# Ranking nanobody variants against a bacterial stress-response A/B barrel protein

The target is a bacterial stress-response A/B barrel domain-containing protein, possibly just one domain of it. The site is a largely helical surface with adjoining loops and strands, where hydrophobic side chains lie beside a few charged ones.

Target sequence: MRTLFHPLAATIWKNINRFVTNWKVFMPIRHLVLLRFKDAATAEQRQHLEQEFSALQSKISAVQSLEWGTNNSPEGLAKGFTHCFNLTFADEAARARYLPHPAHLAFVDILKPALDDVLVLDYAV

Starting nanobody (VHH): QLQLVESGGGLVQAGGSMRLSCAASRNIVDMVAGWHRQAPGKQRELVAKIFGETTEYADSVKGRFTISRDNTKNTVYLQMNSLKVEDTAVYYCAAGYAFSIRDYWGQGTQVTVSS

The two are predicted to dock like this:
């Protein structure tokens, strides 16, 4: 006795597999970068670095979103960190394209001399 | 801990070629790797760096030097062609994460270019 293929069942199976496959591949990454500047870093240097960091979204297509701000927490627990940049990548592969990107490396070259310290946290959403 | 060990330095005639190697004690695929050099009485300067497929070179070596890496061997290379007397220096391998303020350094290898 042969089992007949039903066209609707095959369509449903393909849609289920496509949904499951897409969900497993789609794992957005948040990339948080906290900056503590050297005392010698002037307000003008800090402003320039803010603009250049923000500009990476337009220079690097892997950056899905970018937001940032300066600390206004009243609790005094920032440990000298003043800036937080929050980037979103669509997945680990997008992050892997961002990190070695020429625009990112050029920015790191101008950022690192102004930093006293940096804290980076990444997590999946 | 990461250890970096340079090899391949020595004496070479001007116009000649030399290849430096930097063996890393573990995988450094996620790091920026590079070469710096320091001539007597001068500040250490970047020669070349590599991360993924992205490379950067000092203007003084563009077109003559090529940085590459073999991630299966945890090794970074510097191919130096058309060497000049002013390329004489101690060459240091360095590696570190892009945002890290701490880099790892090798002990250095002497390159001497004779006229």
């Amino acid at each position: 006795m042969r089992t007949l293929f039903h066209p609707l069942a095959a369509t449903i199976w393909k849609n289920i597999n496509r949904f499951v496959t897409n969900w497993k591949v789609f794992m957005p990454i948040r990339h948080l970068v906290l900056l503590r500047f050297k005392d010698a870093a002037t307000a003008e240097q800090r402003q320039h670095l803010e603009q250049e960091f923000s500009a990476l979204q337009s220079k690097i297509s892997a950056v899905q979103s970018l937001e940032w701000g300066t600390n206004n927490s009243p609790e005094g627990l920032a440990k000298g960190f003043t800036h937080c940049f929050n980037l979103t990548f669509a997945d680990e592969a997008a992050r892997a394209r961002y990190l070695p990107h020429p625009a990112h490396l050029a920015f790191v070259d101008i950022l690192k001399p102004a930093l006293d310290d940096v804290l980076v946290l990444d997590y999946a959403v | 801990q990461l250890q970096l060990v340079e090899s391949g330095g020595g004496l070479v005639q001007a116009g000649g070629s030399m290849r430096l190697s930097c063996a890393a004690s573990r995988n450094i695929v996620d790091m920026v790797a590079g070469w710096h050099r320091q001539a007597p009485g001068k500040q250490r300067e970047l020669v070349a760096k590599i991360f993924g497929e992205t490379t950067e070179y000092a203007d003084s070596v563009k077109g003559r030097f090529t940085i590459s890496r073999d991630n299966t061997k945890n090794t970074v290379y510097l191919q130096m062609n058309s060497l000049k007397v002013e390329d004489t220096a101690v060459y240091y391998c360095a590696a570190g994460y892009a945002f890290s303020i701490r880099d790892y350094w090798g002990q250095g290898t002497q390159v001497t270019v004779s006229s």

Numbering runs sequentially along each chain rather than following an antibody scheme. Every structure and binding outcome here comes from computation, not experiment.

In the starting model, the binder's CDR2 sets Phe51 and Thr54 against the target around Pro100 and Leu105, while its Lys49 pairs with target Asp109. CDR3 reaches toward target Val108, Lys112 and Asp117. Each design is made from and compared with the parent, meaning the best sequence so far.

## Design 1: E56K

Binder Glu56, in CDR2, sits close to target Asp109, putting like charges together. Swapping it for lysine is favored by the calculation, and this becomes the parent. Lys56 forms a salt bridge with Asp109, so the gain probably reflects relief of repulsion, the new attraction, or both.

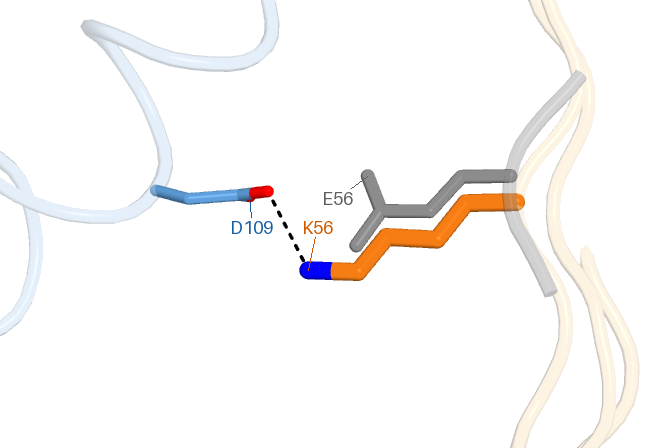
E56K beside target Asp109, with the old side chain in gray, the new one in orange and the target in blue. These views use one predicted model apiece and draw its polar contacts as dashes; the text counts only contacts that most of the models share.

## Design 2: F51Y

The ring of binder Phe51 rests against target Leu99, Pro100 and Leu105, and tyrosine adds a hydroxyl to it. The modelled interaction gets weaker, so the parent stays. Tyr51 touches the same residues, leaving no obvious cause in the contacts. Perhaps this nonpolar patch offers the hydroxyl nothing to replace its hydrogen bonds with water.

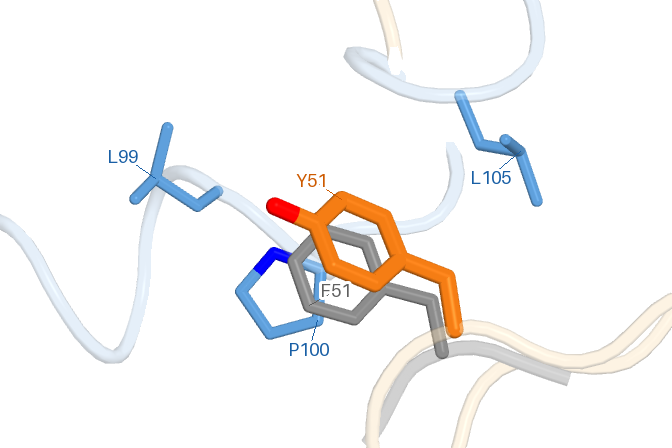
F51Y with target Leu99, Pro100 and Leu105.

## Design 3: F51L + F99L

Two binder phenylalanines become leucines. Phe51 covers target Leu99, Pro100 and Leu105, while Phe99 in CDR3 lies among target His104, Phe107, Val108, Leu111 and Val118. The pair ranks far better and is carried forward.

Leu51 keeps target Pro100 and Leu105, and binder Leu99 meets target Val33 and Val108. Smaller, more flexible side chains may let the loops seat more comfortably even though they touch less of the target. Neither substitution can be credited separately.

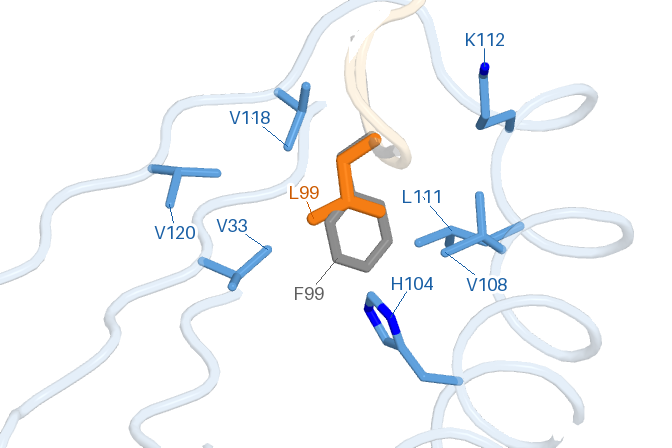
F99L among target residues including Val33, His104, Val108 and Val118.

## Design 4: V32M + K56H

Binder Val32, in CDR1, only grazes target Leu105, and Lys56 holds the salt bridge to target Asp109. Changing them to methionine and histidine is predicted to destabilize the complex greatly, and both are dropped. Met32 presses against Leu105, while His56 has no consistent partner. The lost charge pair may contribute, as may crowding by the longer methionine.

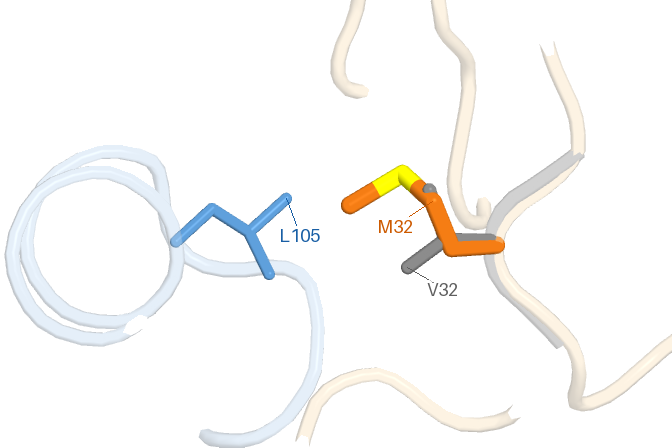
V32M next to target Leu105.

## Design 5: K56P + S100Q

Proline replaces binder Lys56, the partner of target Asp109, and glutamine replaces CDR3 Ser100, whose backbone hydrogen-bonds to target Lys112. The modelled interaction gets stronger, making this the parent.

Pro56 makes no lasting contact, and Gln100 keeps the backbone bond. Binder Leu99 and Ile101 both pick up target Val118, which suggests that CDR3 settles more snugly. Whichever substitution is responsible, the salt bridge from position 56 is dispensable in this setting.

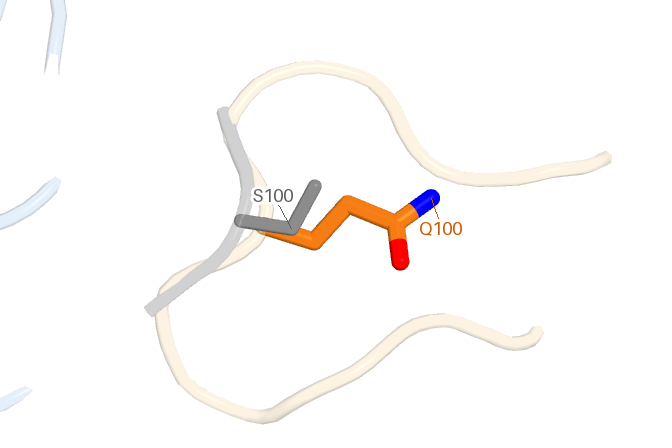
S100Q, with no target residue near enough to be drawn.

## Design 6: A98G + L99D

In CDR3, Ala98 makes a backbone hydrogen bond to target Lys112, and binder Leu99 nestles against target Val33, Val108 and Val118. Glycine and aspartate here are strongly disfavored by the calculation, so the parent is kept. The binder cannot be placed reliably, leaving no new contacts to read. Burying a carboxylate among valines is probably costly, and glycine may also loosen the loop.

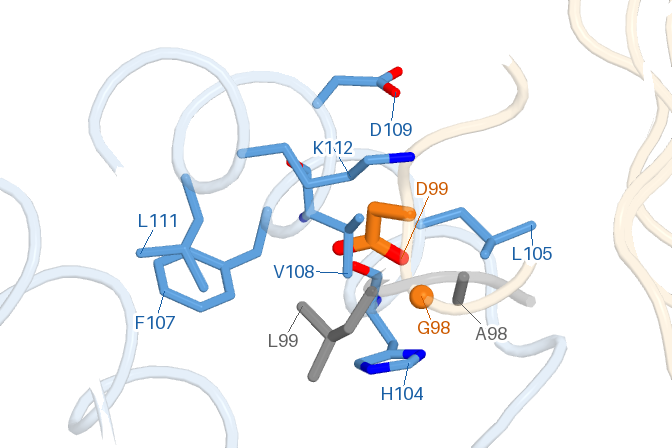
A98G + L99D laid onto the parent's pose, near target residues including His104, Val108, Leu111 and Lys112.

## Design 7: Q100G

Binder Gln100 bonds to target Lys112 through its backbone, and glycine removes its side chain. This design ranks worse and is set aside. The backbone bond survives, but neighboring Ile101 loses touch with target Leu115. A side chain at position 100 may therefore help indirectly, by limiting the loop's flexibility and keeping the next residue in place.

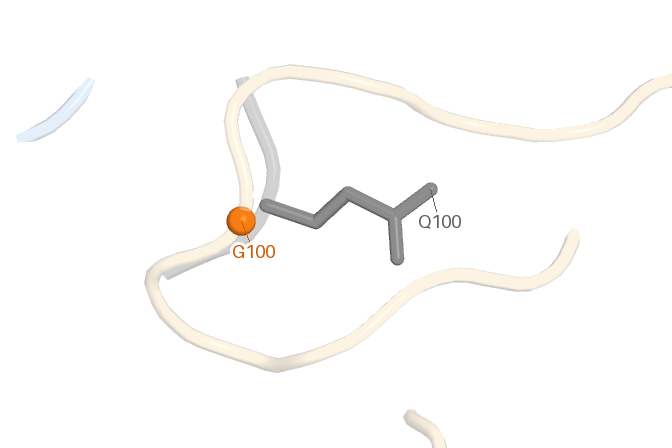
Q100G, shown without target residues because none is close enough.

## Design 8: G52R + L99Y

Both substitutions add bulk: CDR2 Gly52 just brushes target Pro100, and binder Leu99 contacts target Val33, Val108 and Val118. Together they are predicted to destabilize the complex, and the parent stands.

Arg52 now leans on Pro100. Tyr99 keeps the valines, adds target His104, Leu111 and Val120, and hydrogen-bonds to target Tyr98 and His104. These richer contacts do not explain the result, though strain or the cost of burying polar groups might outweigh them.

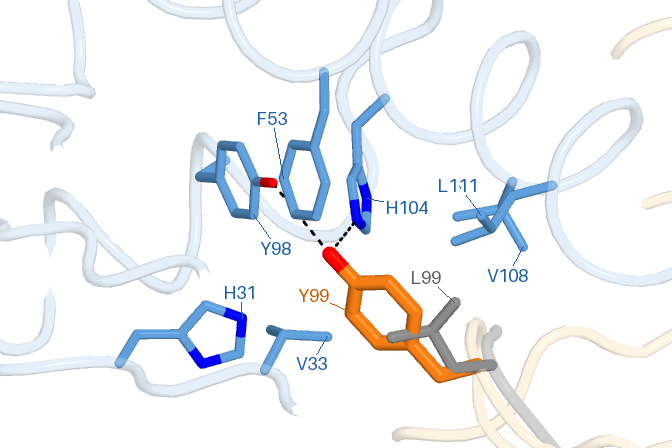
L99Y with target residues including Val33, Tyr98, His104, Val108 and Leu111.

## Design 9: G96N + A98P

Binder Gly96, in CDR3, has no regular target partner, whereas Ala98 has its backbone bond to target Lys112. With asparagine and proline in their places, the modelled interaction gets much weaker, and neither is kept.

Asn96 skims Lys112, and Pro98 lies against target His104 and Leu105 without the backbone bond. Proline lacks an amide hydrogen and restricts the backbone, so it may reshape the loop. Losing glycine's flexibility could do the same.

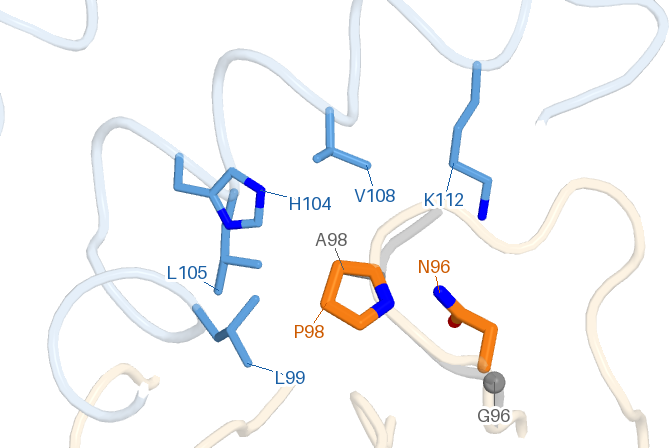
G96N + A98P with target Leu99, His104, Leu105, Val108 and Lys112.

## Design 10: A98Y + L99E

Tyrosine takes over from binder Ala98, the backbone partner of target Lys112, and glutamate from binder Leu99, which faces the target's valines. The result ranks far worse, leaving the parent in place. No trustworthy binding geometry emerges. As in design 6, an acid aimed at a hydrophobic surface is a likely problem, although the large ring at 98 could also interfere.

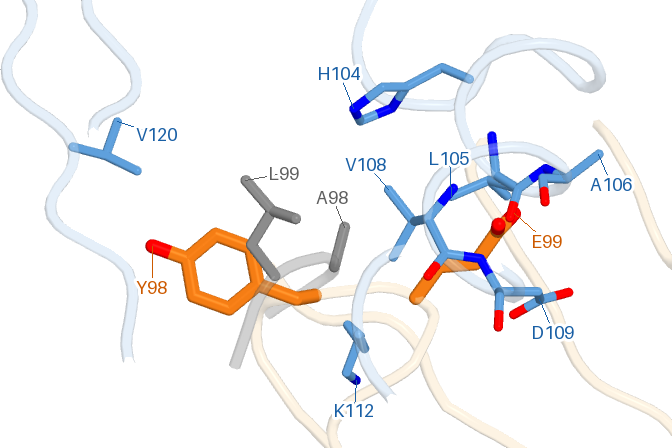
A98Y + L99E superimposed on the parent's pose, with target residues including His104, Leu105, Val108 and Lys112.

## Design 11: L51R

Binder Leu51 sits on target Pro100 and Leu105. The calculation heavily disfavors arginine here, so leucine stays. Arg51 retains only Leu105, and binder Thr54 loses its contact with target Pro102. A long, charged side chain probably fits this nonpolar patch poorly and disturbs the neighboring part of CDR2.

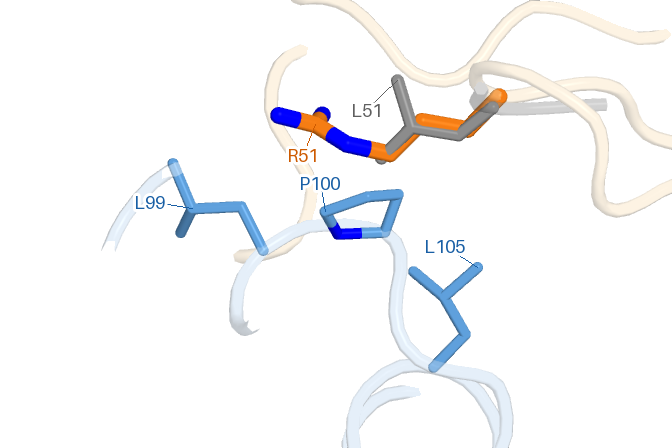
L51R facing target Leu99, Pro100 and Leu105.

## Design 12: L51F + I101L

Binder Leu51, touching target Pro100 and Leu105, returns to phenylalanine. In CDR3, Ile101, which lies along target Leu115, Asp117 and Val118, becomes leucine. The combination is predicted to stabilize the complex and becomes the parent.

Phe51 regains target Leu99. Leu101 keeps the isoleucine's contacts and adds target Lys112, although binder Asp103 loses its salt bridge to that lysine. Broader nonpolar contact plausibly outweighs the loss. The result also hints that F99L drove the gain in design 3, without isolating it.

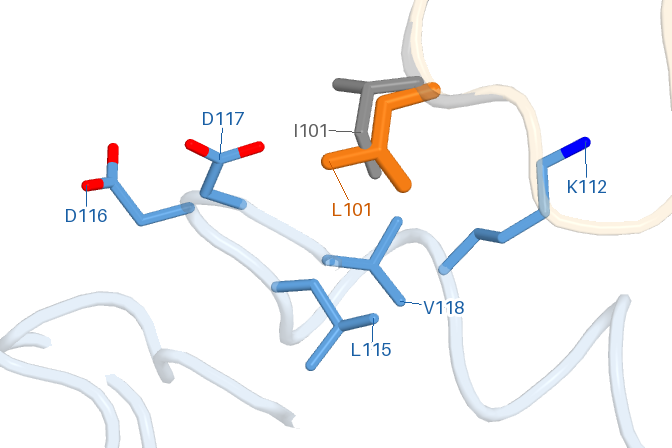
I101L with target Lys112, Leu115, Asp116, Asp117 and Val118.

## Design 13: A98M + L101W

Larger residues replace binder Ala98, backbone-bonded to target Lys112, and Leu101, which spans target Lys112, Leu115, Asp117 and Val118. The modelled interaction weakens sharply, and the parent is retained.

Met98 trades the backbone bond for contact with target His104, Leu105 and Val108, while Trp101 only glances off target Lys112 and Asp116. Binder Leu99 loses target Val33 and gains Leu111, and the salt bridge from binder Asp103 returns. The added bulk seems to push CDR3 out of its seat.

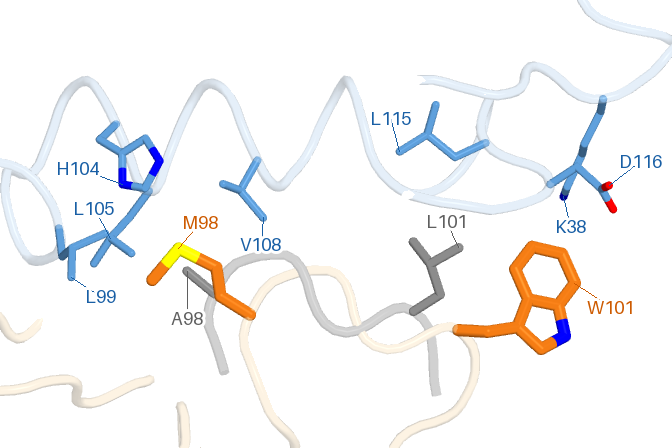
A98M + L101W with target residues including His104, Leu105, Val108, Leu115 and Asp116.

## Design 14: F51W

Tryptophan enlarges the ring of binder Phe51, which covers target Leu99, Pro100 and Leu105. It ranks far worse and is not carried forward. Trp51 reaches the same residues, while binder Val32 gains target Leu105 and binder Ala98 gains target Val108. The contacts alone do not account for the drop, but the indole may be large enough to tilt the binder unfavorably.

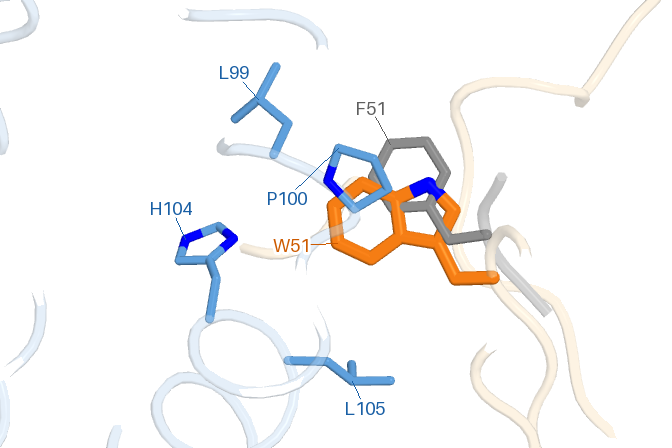
F51W against target Leu99, Pro100, His104 and Leu105.

## Design 15: T54V + Y97Q

Binder Thr54 hydrogen-bonds to the backbone of target Pro100 and touches target Pro102 and Leu105. Tyr97, in CDR3, makes only marginal contact with target Lys112. Substituting valine and glutamine is predicted to destabilize the complex markedly, so the parent is unchanged.

Val54 keeps the nonpolar contacts but lacks the hydroxyl for the hydrogen bond, and Gln97 finds no stable partner. That missing bond is a reasonable suspect, though Tyr97 may also support the shape of CDR3.

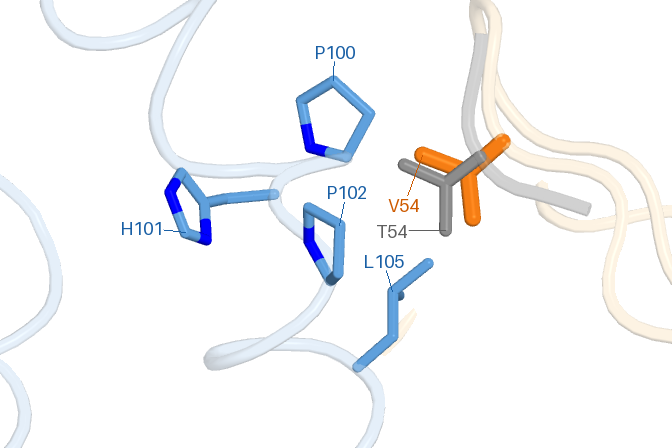
T54V with target Pro100, His101, Pro102 and Leu105.

## Design 16: Y97D + L99M

Aspartate replaces binder Tyr97, at the fringe of target Lys112, and methionine replaces binder Leu99, against target Val33, Val108 and Val118. This pair is strongly disfavored by the calculation and discarded. The modelled placement is too uncertain to interpret. Since methionine remains hydrophobic, exchanging an aromatic ring for an acid at 97 may be the bigger disturbance, but the effects cannot be separated.

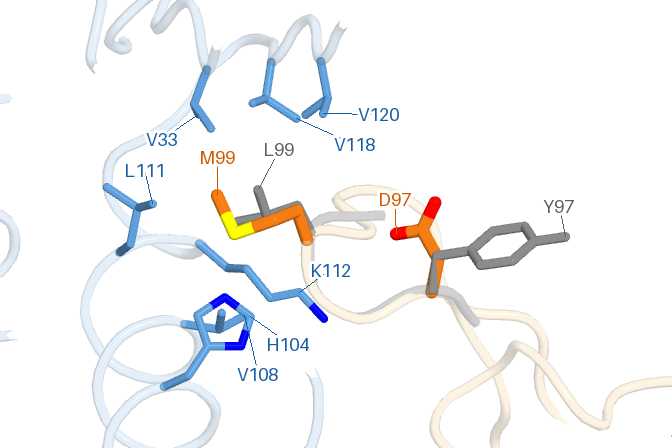
Y97D + L99M overlaid on the parent's pose, with target residues including Val33, Val108, Lys112 and Val118.

## Design 17: F51I + Q100E

Binder Phe51, on target Leu99, Pro100 and Leu105, becomes isoleucine, and Gln100, backbone-bonded to target Lys112, becomes glutamate. Against the parent this ranks far worse, so neither is adopted.

Ile51 no longer reaches target Leu99, binder Thr54 loses target Pro102 and Leu105, and Glu100 keeps the backbone bond. Isoleucine's branching near the backbone may unsettle CDR2, and the added negative charge could also cost something.

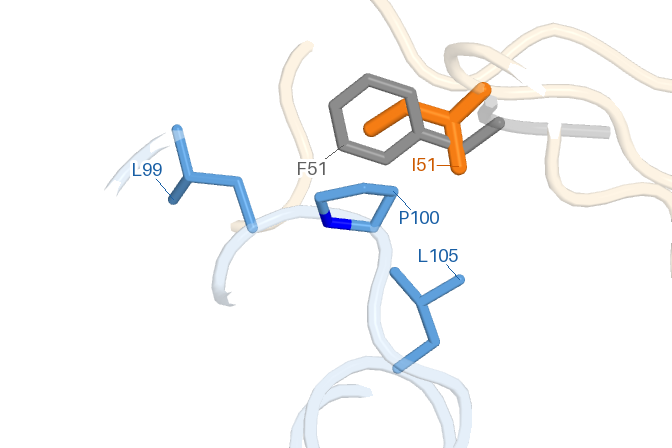
F51I beside target Leu99, Pro100 and Leu105.

## What this target wants from a binder

The best overall is design 12, which differs from the start by E56P + F99L + S100Q + I101L. It ranks far better than the start, and its interface is predicted with confidence.

Final sequence: QLQLVESGGGLVQAGGSMRLSCAASRNIVDMVAGWHRQAPGKQRELVAKIFGETTPYADSVKGRFTISRDNTKNTVYLQMNSLKVEDTAVYYCAAGYALQLRDYWGQGTQVTVSS

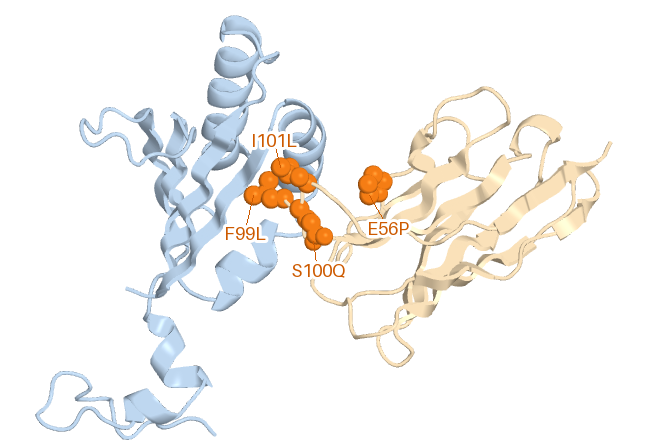
The whole final complex, with the target in pale blue, the binder in pale orange and side chains that differ from the start as orange spheres.

In CDR2, the predictions favor a moderately sized nonpolar residue at 51, over target Pro100 and Leu105. Phenylalanine and leucine both appear in favored designs, whereas tyrosine ranks worse and tryptophan and arginine far worse. The best design also keeps the hydrogen bond from binder Thr54 and the salt bridge from Lys49, a position never varied, to target Asp109. At nearby binder position 56, avoiding an acid may matter more than supplying a base.

In CDR3, the predictions favor leucine at 99, against target Val33, Val108 and Val118, and leucine at 101, along target Lys112, Leu115, Asp117 and Val118. Binder Ala98 and Gln100 hold Lys112 through backbone hydrogen bonds, so loop shape probably matters as much as side-chain chemistry.

The calculations argue against glycine at binder position 100. They also disfavor acids at 99, proline or bulk at 98, tryptophan at 101 and replacement of Tyr97, though that evidence comes only from paired substitutions. Overall they favor hydrophobic side chains that fit while preserving the backbone bonds, and extra contacts from larger residues are no guarantee of a better rank.